# Designing a minibinder against an ATP-dependent Lon protease

The binder covers the exposed edge of a β-strand and the adjoining, partly hydrophobic surface of its target, an ATP-dependent Lon protease from Verrucomicrobiota (the sequence may represent one domain). The 94-residue starting design pairs its first strand with that edge and lays its second helix alongside. All structures and binding effects here are computed, not measured.

Target sequence: MIVLDECYHFPGCFLPLFIFEDRYRRMLDHALRTDRMFCVGVSDGHDGVLPVVTAGLIRASVKNPDGTSQVMLYGVCRVRITGWEQLTPFRIAQVEPVLTQPAPIKTLRELKAQALELLPPPTDDSCASMMQLRTDLEDMDEPESVCDILAFHFVHNKSALRRLLEECCPRRRYEMLICELEKAQGC

Starting binder: MKEKLEELIKELGEELKEEDLEYIEIPIFEFVLYALQQQFEKNDYSDEEFEKLKKQLKKIFKLFVKIFKSPEAENSFILIEIDKDGKITFYIIR

Computed backbone of the complex, before any changes:
């Protein structure tokens, strides 16, 4: 696990990371030799880590001549930290799956449509991945995944991101997302 | 030189848009392009070094497109190593 301040990774999302610290280079080498997984934990403001994180899967790694790496981490699912196998040189967490509360699919599809209407228009500098993302989001059958992707890309308030990551009810998560997207339009 | 590199990266990005690639594949290609650009912006290039870079990048991207369109790609992961001379070694690992 790499521990950062106010960096929230969500399921279904790609998080680019620069790995330069020796302990995290060792974490990366360990992950690459085993299951290619690590989490991005968020500091709790004390000596601990927030209890809900996204399990990350390495999809690409570029190792530079100086031994640093750039990593593309894909969010697989939410997990809850239940304990620690190791704290040094890098953290290894014991985790359990976070169960999503059920919600009516029709309600989630309506909330998805509302959220998509609130998105800012694409800029002239939009990269290929962002243009394809907007197309793919409209066609996705799984509205929960769309909520997490929109939160990751379009919500900038850090306390809102924390609440969105921790919320297990997809209806409430969408309502929180829509509230944040409406605030962005009001600027 | 910087302008030539930016033009090449833009050209390769346009080739990605012409391929029928999914949301997952496109971010991986763009990430690799960005990481390579950042590494090579730190170095002075001779004309010979730039042509070698250009050949390597085009070869890597054609290989990415071919692999990620195959049924074998779902669990694939990309490892790239750049040595001190700017030589790029590319691995696809399942």
């Amino acid at each position: 696990m790499i521990v950062l301040d106010e960096c929230y990774h969500f399921p279904g999302c790609f998080l680019p990371l620069f790995i330069f610290e020796d302990r995290y280079r060792r974490m990366l080498d360990h992950a690459l030799r085993t299951d290619r997984m690590f989490c991005v934990g968020v500091s709790d403001g004390h000596d601990g880590v927030l209890p809900v994180v996204t399990a990350g899967l390495i999809r690409a790694s570029v190792k530079n001549p100086d031994g640093t790496s750039q990593v593309m981490l894909y969010g697989v699912c939410r997990v809850r930290i239940t304990g620690w196998e190791q704290l040094t040189p890098f953290r290894i967490a014991q985790v359990e799956p976070v169960l999503t509360q059920p919600a009516p699919i029709k309600t989630l599809r309506e909330l998805k449509a509302q959220a998509l209407e609130l998105l800012p228009p694409p800029t002239d500098d939009s990269c290929a991945s962002m243009m394809q993302l907007r197309t793919d989001l409209e066609d996705m059958d799984e509205p929960e995944s769309v909520c997490d992707i929109l939160a990751f890309h379009f919500v900038h308030n850090k306390s809102a991101l924390r609440r969105l990551l921790e919320e297990c009810c997809p209806r409430r998560r969408y309502e929180m997302l829509i509230c944040e997207l409406e605030k962005a339009q009001g600027c | 030189m910087k302008e030539k590199l930016e033009e090449l990266i833009k050209e390769l990005g346009e080739e990605l848009k012409e391929e029928d690639l999914e949301y997952i594949e496109i971010p991986i290609f763009e990430f690799v392009l960005y990481a390579l650009q950042q590494q090579f912006e730190k170095n002075d290039y001779s004309d010979e070094e730039f042509e070698k870079l250009k050949k390597q990048l085009k070869k890597i991207f054609k290989l990415f497109v071919k692999i990620f369109k195959s049924p074998e790609a779902e669990n694939s992961f990309i490892l790239i190593e750049i040595d001190k001379d700017g030589k790029i070694t590319f691995y696809i690992i399942r």

Each trial applies several swaps to the baseline, the best design so far. Swapped residues always belong to the binder.

## Trial 1: Glu22→Gln + Glu30→Asp + Ile80→Leu

Glu22 grazes target Gln132 and Asp136, and Glu30 hydrogen-bonds to target Ala128 and Ser129. Ile80 pairs its backbone with target Ser61 and Lys63 and rests against Val62. With these swaps applied, predicted binding is roughly maintained, and the baseline stays.

Leu80 preserves the pairing and packing, while Gln22 and Asp30 make no lasting contact. The Glu30 hydrogen bonds therefore seem dispensable here.

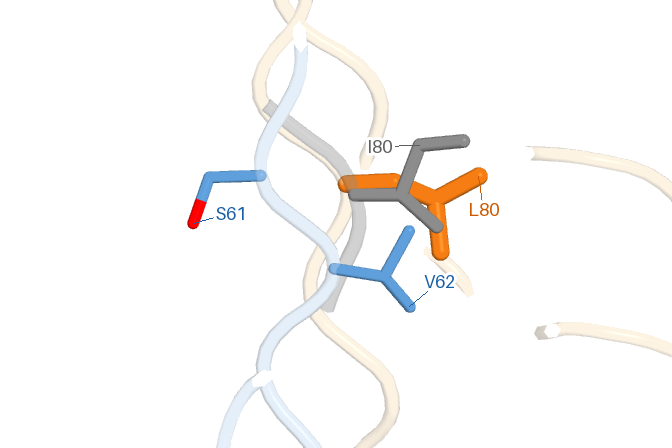
Ile80→Leu beside target Ser61 and Val62, with the old side chain gray, the new one orange and target residues blue. In every panel, a dashed line is a polar contact in that particular model; the text goes by what most predictions agree on, which may be fewer bonds.

## Trial 2: Ile24→Arg + Glu25→His + Asn75→Lys

Ile24 lies against target Phe14, Glu25 has no stable partner, and Asn75 brushes target Arg36. According to the prediction, the swaps make the binder better at holding the target, and all three enter the baseline.

Arg24 still meets Phe14, His25 just reaches target Arg59, and Lys75 forms a backbone hydrogen bond with Arg36. That bond may help, although no swap is tested alone.

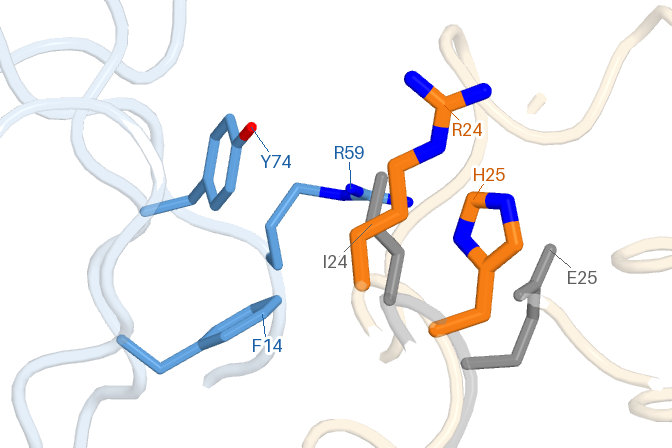
Ile24→Arg + Glu25→His with target Phe14, Arg59 and Tyr74.

## Trial 3: Lys17→Gly + Tyr23→Glu + Lys84→Pro

Lys17 contacts target Ala128, Tyr23 sits against target Leu133 and Met140, and Lys84 grazes target Pro65. For this variant, modelled association is disfavored relative to the baseline.

Gly17 loses its contact. Glu23 hydrogen-bonds to target Gln132 but lies near the likewise negative Asp136, and neighboring binder residues lose packing. Trading an aromatic contact for charge repulsion plausibly contributes.

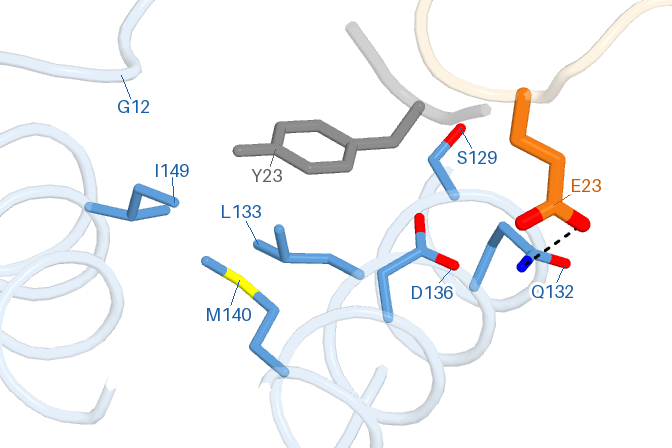
Tyr23→Glu among target residues including Gln132, Leu133, Asp136 and Met140.

## Trial 4: Glu30→Asp + Phe77→Leu + Ile80→Trp

Glu30 bonds to target Ala128 and Ser129, Phe77 nestles among target Leu32, Arg36 and Arg59, and Ile80 pairs with the target strand beside Val62. The model reports greatly impaired binding.

The binder cannot be placed reliably, so its new contacts are unknown. Tryptophan may be too bulky for position 80, but the other swaps could share the cost.

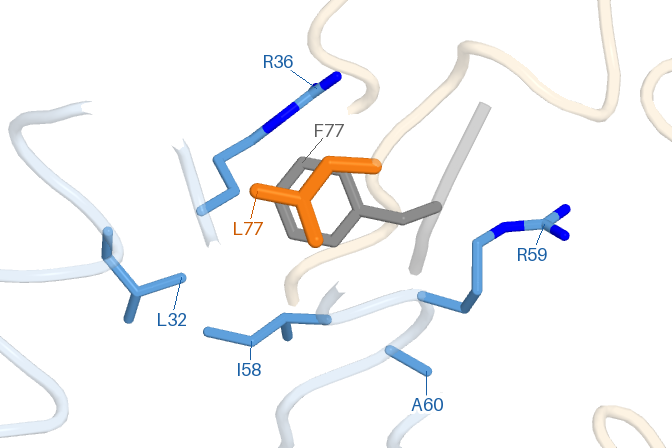
Phe77→Leu with target Leu32, Arg36, Ile58, Arg59 and Ala60.

## Trial 5: Glu25-derived His25→Asp + Ile80→Val + Ile82→Leu

His25 brushes target Arg59. Both isoleucines pair with the target strand, Ile80 touching its Val62 and Ile82 the nearby Pro65. Assessed computationally, this binder underperforms the baseline by a wide margin.

The pairing survives, but Asp25 has no steady partner and Leu82 leaves Pro65. Binder Lys17, Tyr23 and Arg24 also lose contacts. An aspartate that shifts the second helix could explain this, though the swaps are not separated.

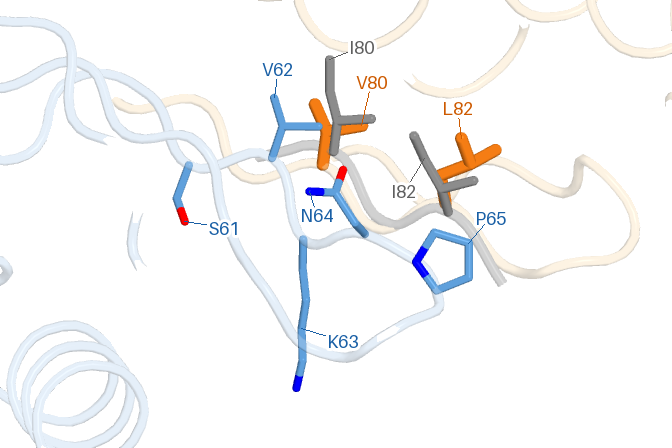
Ile80→Val + Ile82→Leu along target Ser61 to Pro65.

## Trial 6: Pro27→His + Ile78→Gln + Glu81→Ser

Pro27 contacts target Phe14 and Ser129, Ile78 pairs its backbone with target Arg59 and Ser61, and Glu81 grazes target Lys63. Following these swaps, predicted binding is reduced.

His27 trades Phe14 for target Met72, and Ser81 brushes Ser61. Gln78 hydrogen-bonds to target Arg36 but no longer pairs with Ser61. New polar contacts apparently fail to compensate for disturbed pairing and packing.

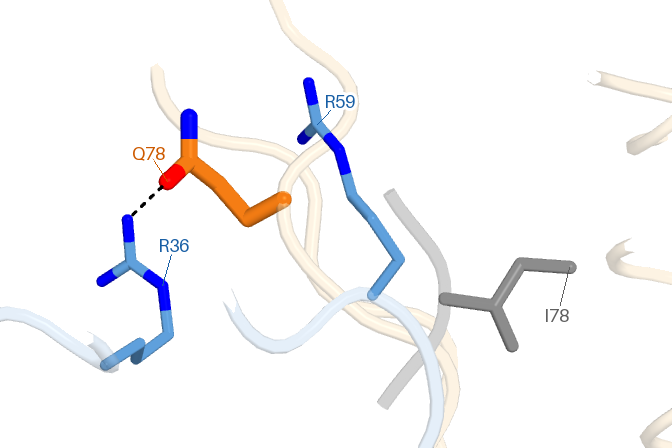
Ile78→Gln with target Arg36 and Arg59, the old binder overlaid on the new pose.

## Trial 7: Tyr23→Asn + Glu30→Asp + Ala73→Met

Tyr23 rests on target Leu133 and Met140, Glu30 bonds to target Ala128 and Ser129, and Ala73 makes a backbone hydrogen bond with target Arg59. With the swaps applied, binding is expected to fall sharply.

No dependable bound structure emerges. Losing the ring at position 23 is a possible cause, consistent with trial 3.

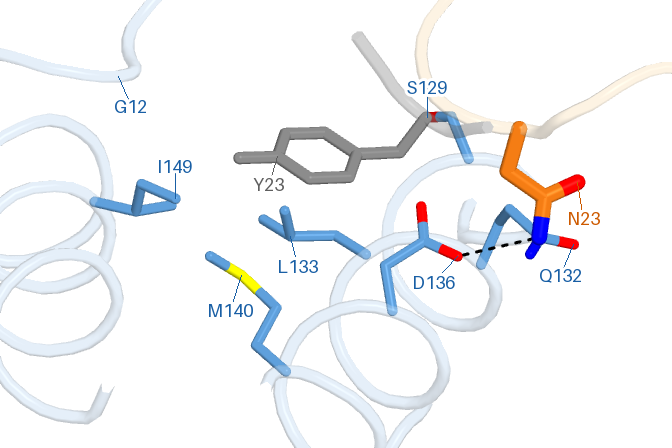
Tyr23→Asn among target residues including Leu133, Asp136, Met140 and Ile149.

## Trial 8: Ala73→Glu + Leu79→Tyr

Ala73 has its backbone bond with target Arg59, and Leu79 lies against target Ser61. According to the prediction, this pair makes the binder worse at holding the target.

Glu73 adds a salt bridge to Arg59 and Tyr79 still meets Ser61, while binder Glu30 loses packing against target Ala128. These contacts do not readily explain the decline, and an added salt bridge evidently guarantees nothing.

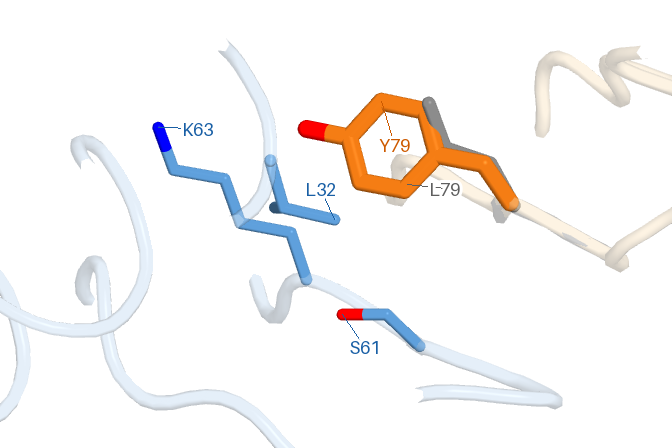
Leu79→Tyr with target Leu32, Ser61 and Lys63.

## Trial 9: Ile82→Tyr + Asp83→Trp + Lys84→Tyr

Ile82 pairs with target Lys63 and contacts target Pro65, which Asp83 and Lys84 only skim. For the binder carrying these three aromatics, computed association is strongly disfavored relative to the baseline.

Tyr84 settles against Pro65 and Trp83 stays peripheral, but Tyr82 loses the backbone pairing. Binder Lys17, Tyr23 and Arg24 lose contacts too. So much bulk probably pries the strand's end away.

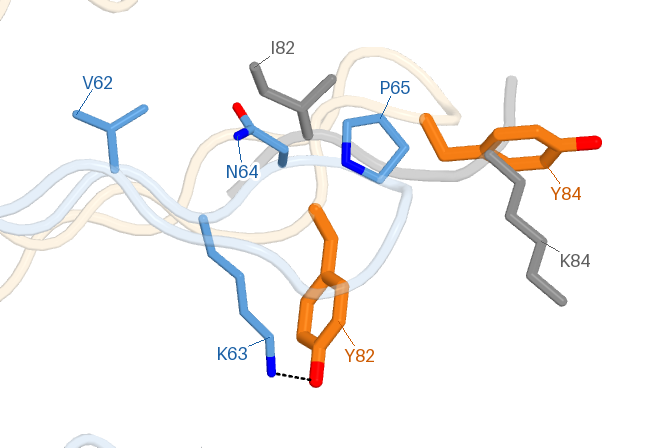
Ile82→Tyr + Lys84→Tyr along target Val62 to Pro65.

## Trial 10: Ala35→Val + Phe77→Met

Ala35 touches target Val62, and Phe77 sits among target Leu32, Arg36 and Arg59. The model reports improved binding, and both swaps join the baseline.

Val35 keeps Val62, while Met77 retains the ring's partners and adds target Ile58. Binder Ile82 now reaches Val62, and binder Ile93 gains a backbone hydrogen bond with Arg36. Flexible methionine may fit better than a rigid ring, and valine may fill space that alanine leaves open.

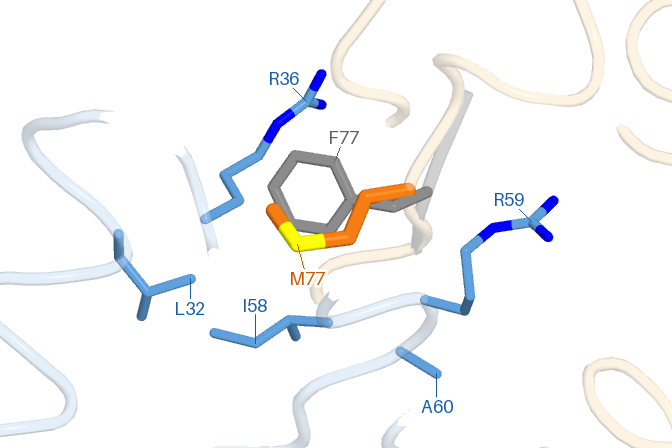
Phe77→Met with target Leu32, Arg36, Ile58, Arg59 and Ala60.

## Trial 11: Phe31→Trp + Phe68→Trp

Phe31 covers target Ala60, Gln70, Val71 and Met72, and Phe68 grazes target Arg59. Assessed in the model, this binder falls far short of the baseline.

Trp31 keeps those partners and adds target Pro16, and Trp68 leans on Arg59, while binder Tyr23 loses a contact with target Ile149. The contacts offer no clear explanation, though the larger rings may strain the fit.

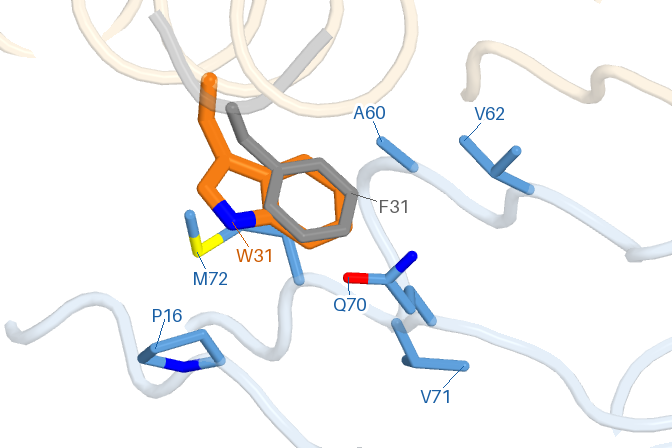
Phe31→Trp with target Pro16, Ala60, Val62 and Gln70 to Met72.

## Trial 12: Leu53→Ile + Met77→Phe + Leu79→Asn

Leu53 makes no lasting target contact, Met77 touches target Leu32, Arg36, Ile58 and Arg59, and Leu79 meets target Ser61. Following these swaps, computed binding is reduced.

Ile53 stays unengaged, Phe77 trades Leu32 for target Ala60, and Asn79 hydrogen-bonds to Ser61. Binder Ile93 loses its bond with Arg36. This fits a preference for methionine at 77, although lost packing at 79 could also matter.

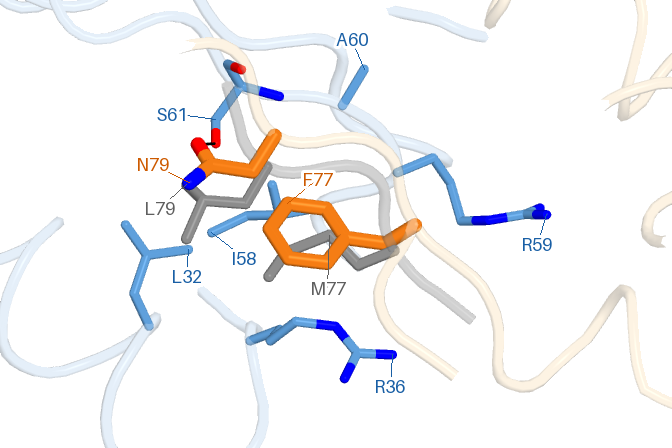
Met77→Phe + Leu79→Asn with target Leu32, Arg36 and Ile58 to Ser61.

## Trial 13: Ile28→Leu + Phe31→Tyr + Phe68→Ala

Ile28 contacts target Phe14 and Arg59, Phe31 covers the patch around target Ala60 and Val71, and Phe68 skims Arg59. With these swaps applied, predicted binding is greatly reduced.

The model finds no trustworthy placement. A tyrosine hydroxyl may be costly to bury in that patch, and removing the Phe68 ring may weaken the binder's own fold.

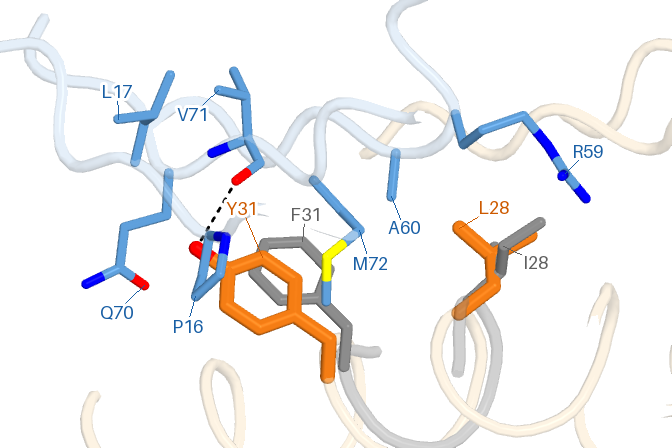
Phe31→Tyr + Ile28→Leu among target residues including Pro16, Arg59, Ala60 and Met72.

## Trial 14: Ala73→Gly + Asp83→Glu + Lys84→Glu

Ala73 makes a backbone bond with target Arg59, while Asp83 and Lys84 brush target Pro65. According to the prediction, the binder is about as good at holding the target as before, so the baseline stays.

Gly73 keeps the bond, which presumably needs no side chain at that position. Glu83 remains marginal, and Glu84 rests against Pro65.

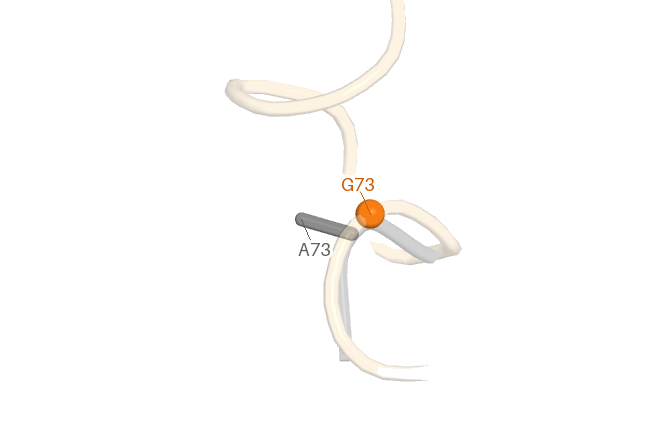
Ala73→Gly, with no target residue near enough to be drawn.

## Trial 15: Val35→Ser + Leu79→Val + Arg94→Phe

Val35 contacts target Val62, Leu79 meets target Ser61, and Arg94 grazes target Arg36. For this variant, predicted association is strongly disfavored relative to the baseline.

Ser35 still touches Val62, but binder Leu79's replacement only skims Ser61, Phe94 has no stable partner, and binder Ile82 loses Val62. Thinner hydrophobic packing around the target strand is a likely contributor.

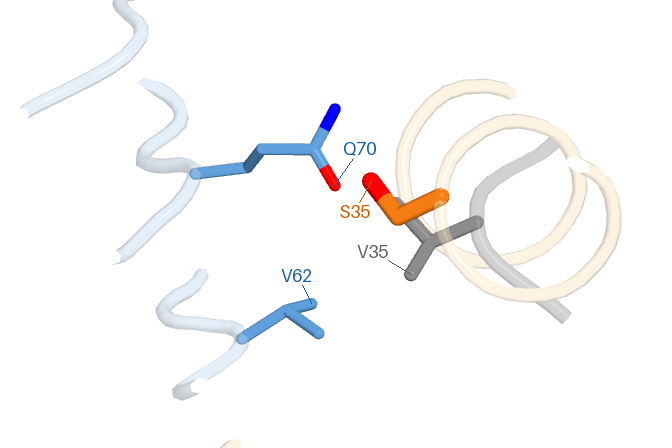
Val35→Ser with target Val62 and Gln70.

## Trial 16: Ser76→Ala + Ile80→Val + Ile82→Leu

Ser76 makes a backbone bond with target Arg59. Both isoleucines pair with the target strand and touch its Val62, and Ile82 also meets target Pro65. The model reports improved binding, and all three swaps enter the baseline.

The new residues keep those contacts. Binder Val35 gains target Gln70, binder Met77 gains target Ala60, and binder Gln39 hydrogen-bonds to target Asn64, suggesting a closer overall fit. The same two strand swaps appear in trial 5, so their effect seems to depend on the surrounding sequence, or to be outweighed by their companions.

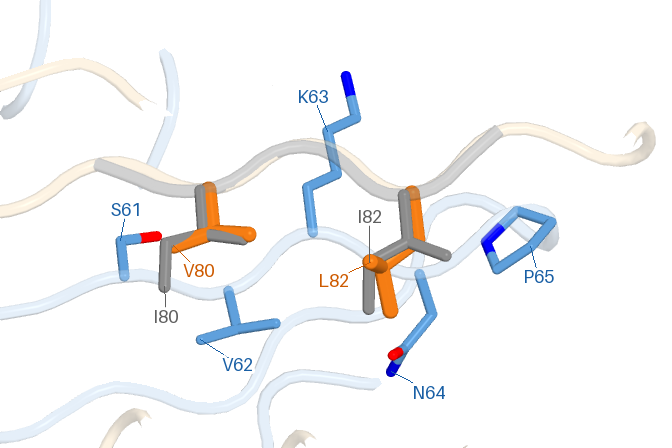
Ile82→Leu + Ile80→Val along target Ser61 to Pro65.

## Trial 17: Val35→Ala + Lys52→Asn + Lys84→Glu

Val35 touches target Val62 and Gln70, Lys52 has no steady partner on the target, and Lys84 now rests on target Pro65. Assessed computationally, the binder underperforms the baseline.

Ala35 keeps both partners and Asn52 stays unengaged, but Glu84 only brushes Pro65 and binder Met77 loses target Ala60. Looser packing at 35 or 84 may be responsible.

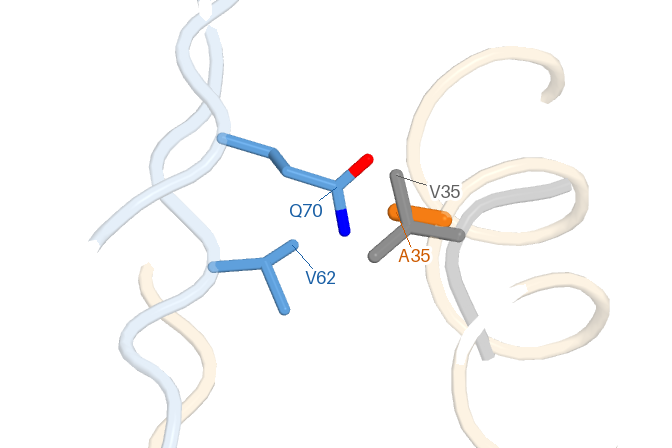
Val35→Ala with target Val62 and Gln70.

## Trial 18: Gly13→Ile + Lys84→Glu

Gly13 makes no lasting target contact, and Lys84 lies against target Pro65. Following these swaps, modelled binding is reduced.

Ile13 stays off the target. As in trial 17, Glu84 loosens from Pro65 and binder Met77 loses target Ala60. The repetition implicates Lys84→Glu on this baseline, although trial 14 tolerates it in other company.

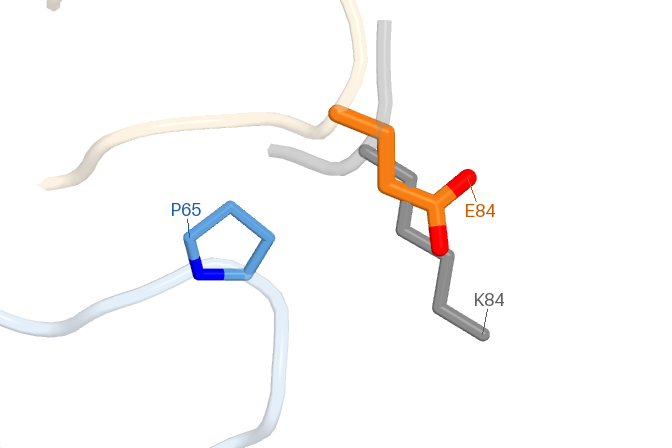
Lys84→Glu beside target Pro65.

## The final design

The best design comes from trial 16 and is predicted to bind far better than the start. It carries Ile24→Arg + Glu25→His + Ala35→Val + Asn75→Lys + Ser76→Ala + Phe77→Met + Ile80→Val + Ile82→Leu.

Final binder: MKEKLEELIKELGEELKEEDLEYRHIPIFEFVLYVLQQQFEKNDYSDEEFEKLKKQLKKIFKLFVKIFKSPEAEKAMILVELDKDGKITFYIIR

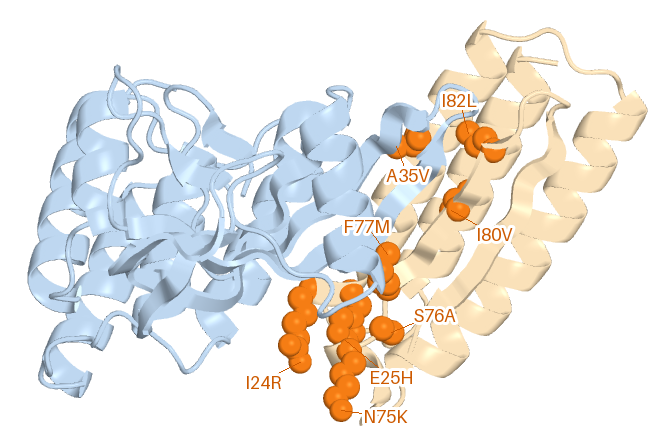
The final complex, with the target pale blue, the binder pale orange and side chains that differ from the start as orange spheres.

## What this target wants from a binder

The predictions favor unbroken backbone pairing between binder positions 78, 80 and 82 and target Arg59, Ser61 and Lys63, with moderate aliphatic side chains there and leucine at 79. Methionine suits position 77, among target Leu32, Arg36 and Ile58 to Ala60. Backbone hydrogen bonds at binder positions 73, 75, 76 and 93 engage the two target arginines.

On the binder's second helix, they favor Tyr23 against target Met140, Pro27 and Ile28 against target Phe14, Phe31 over target Ala60 and Gln70 to Met72, Val35 against target Val62, and Gln39 bonded to target Asn64.

Because swaps come in groups, individual liabilities are inferred. The predictions argue against larger or hydroxylated rings at 31, bulky aromatics along 79 to 83, glutamate or asparagine at 23, polar side chains at 35, 78 and 79, and, in the final design, glutamate at 84.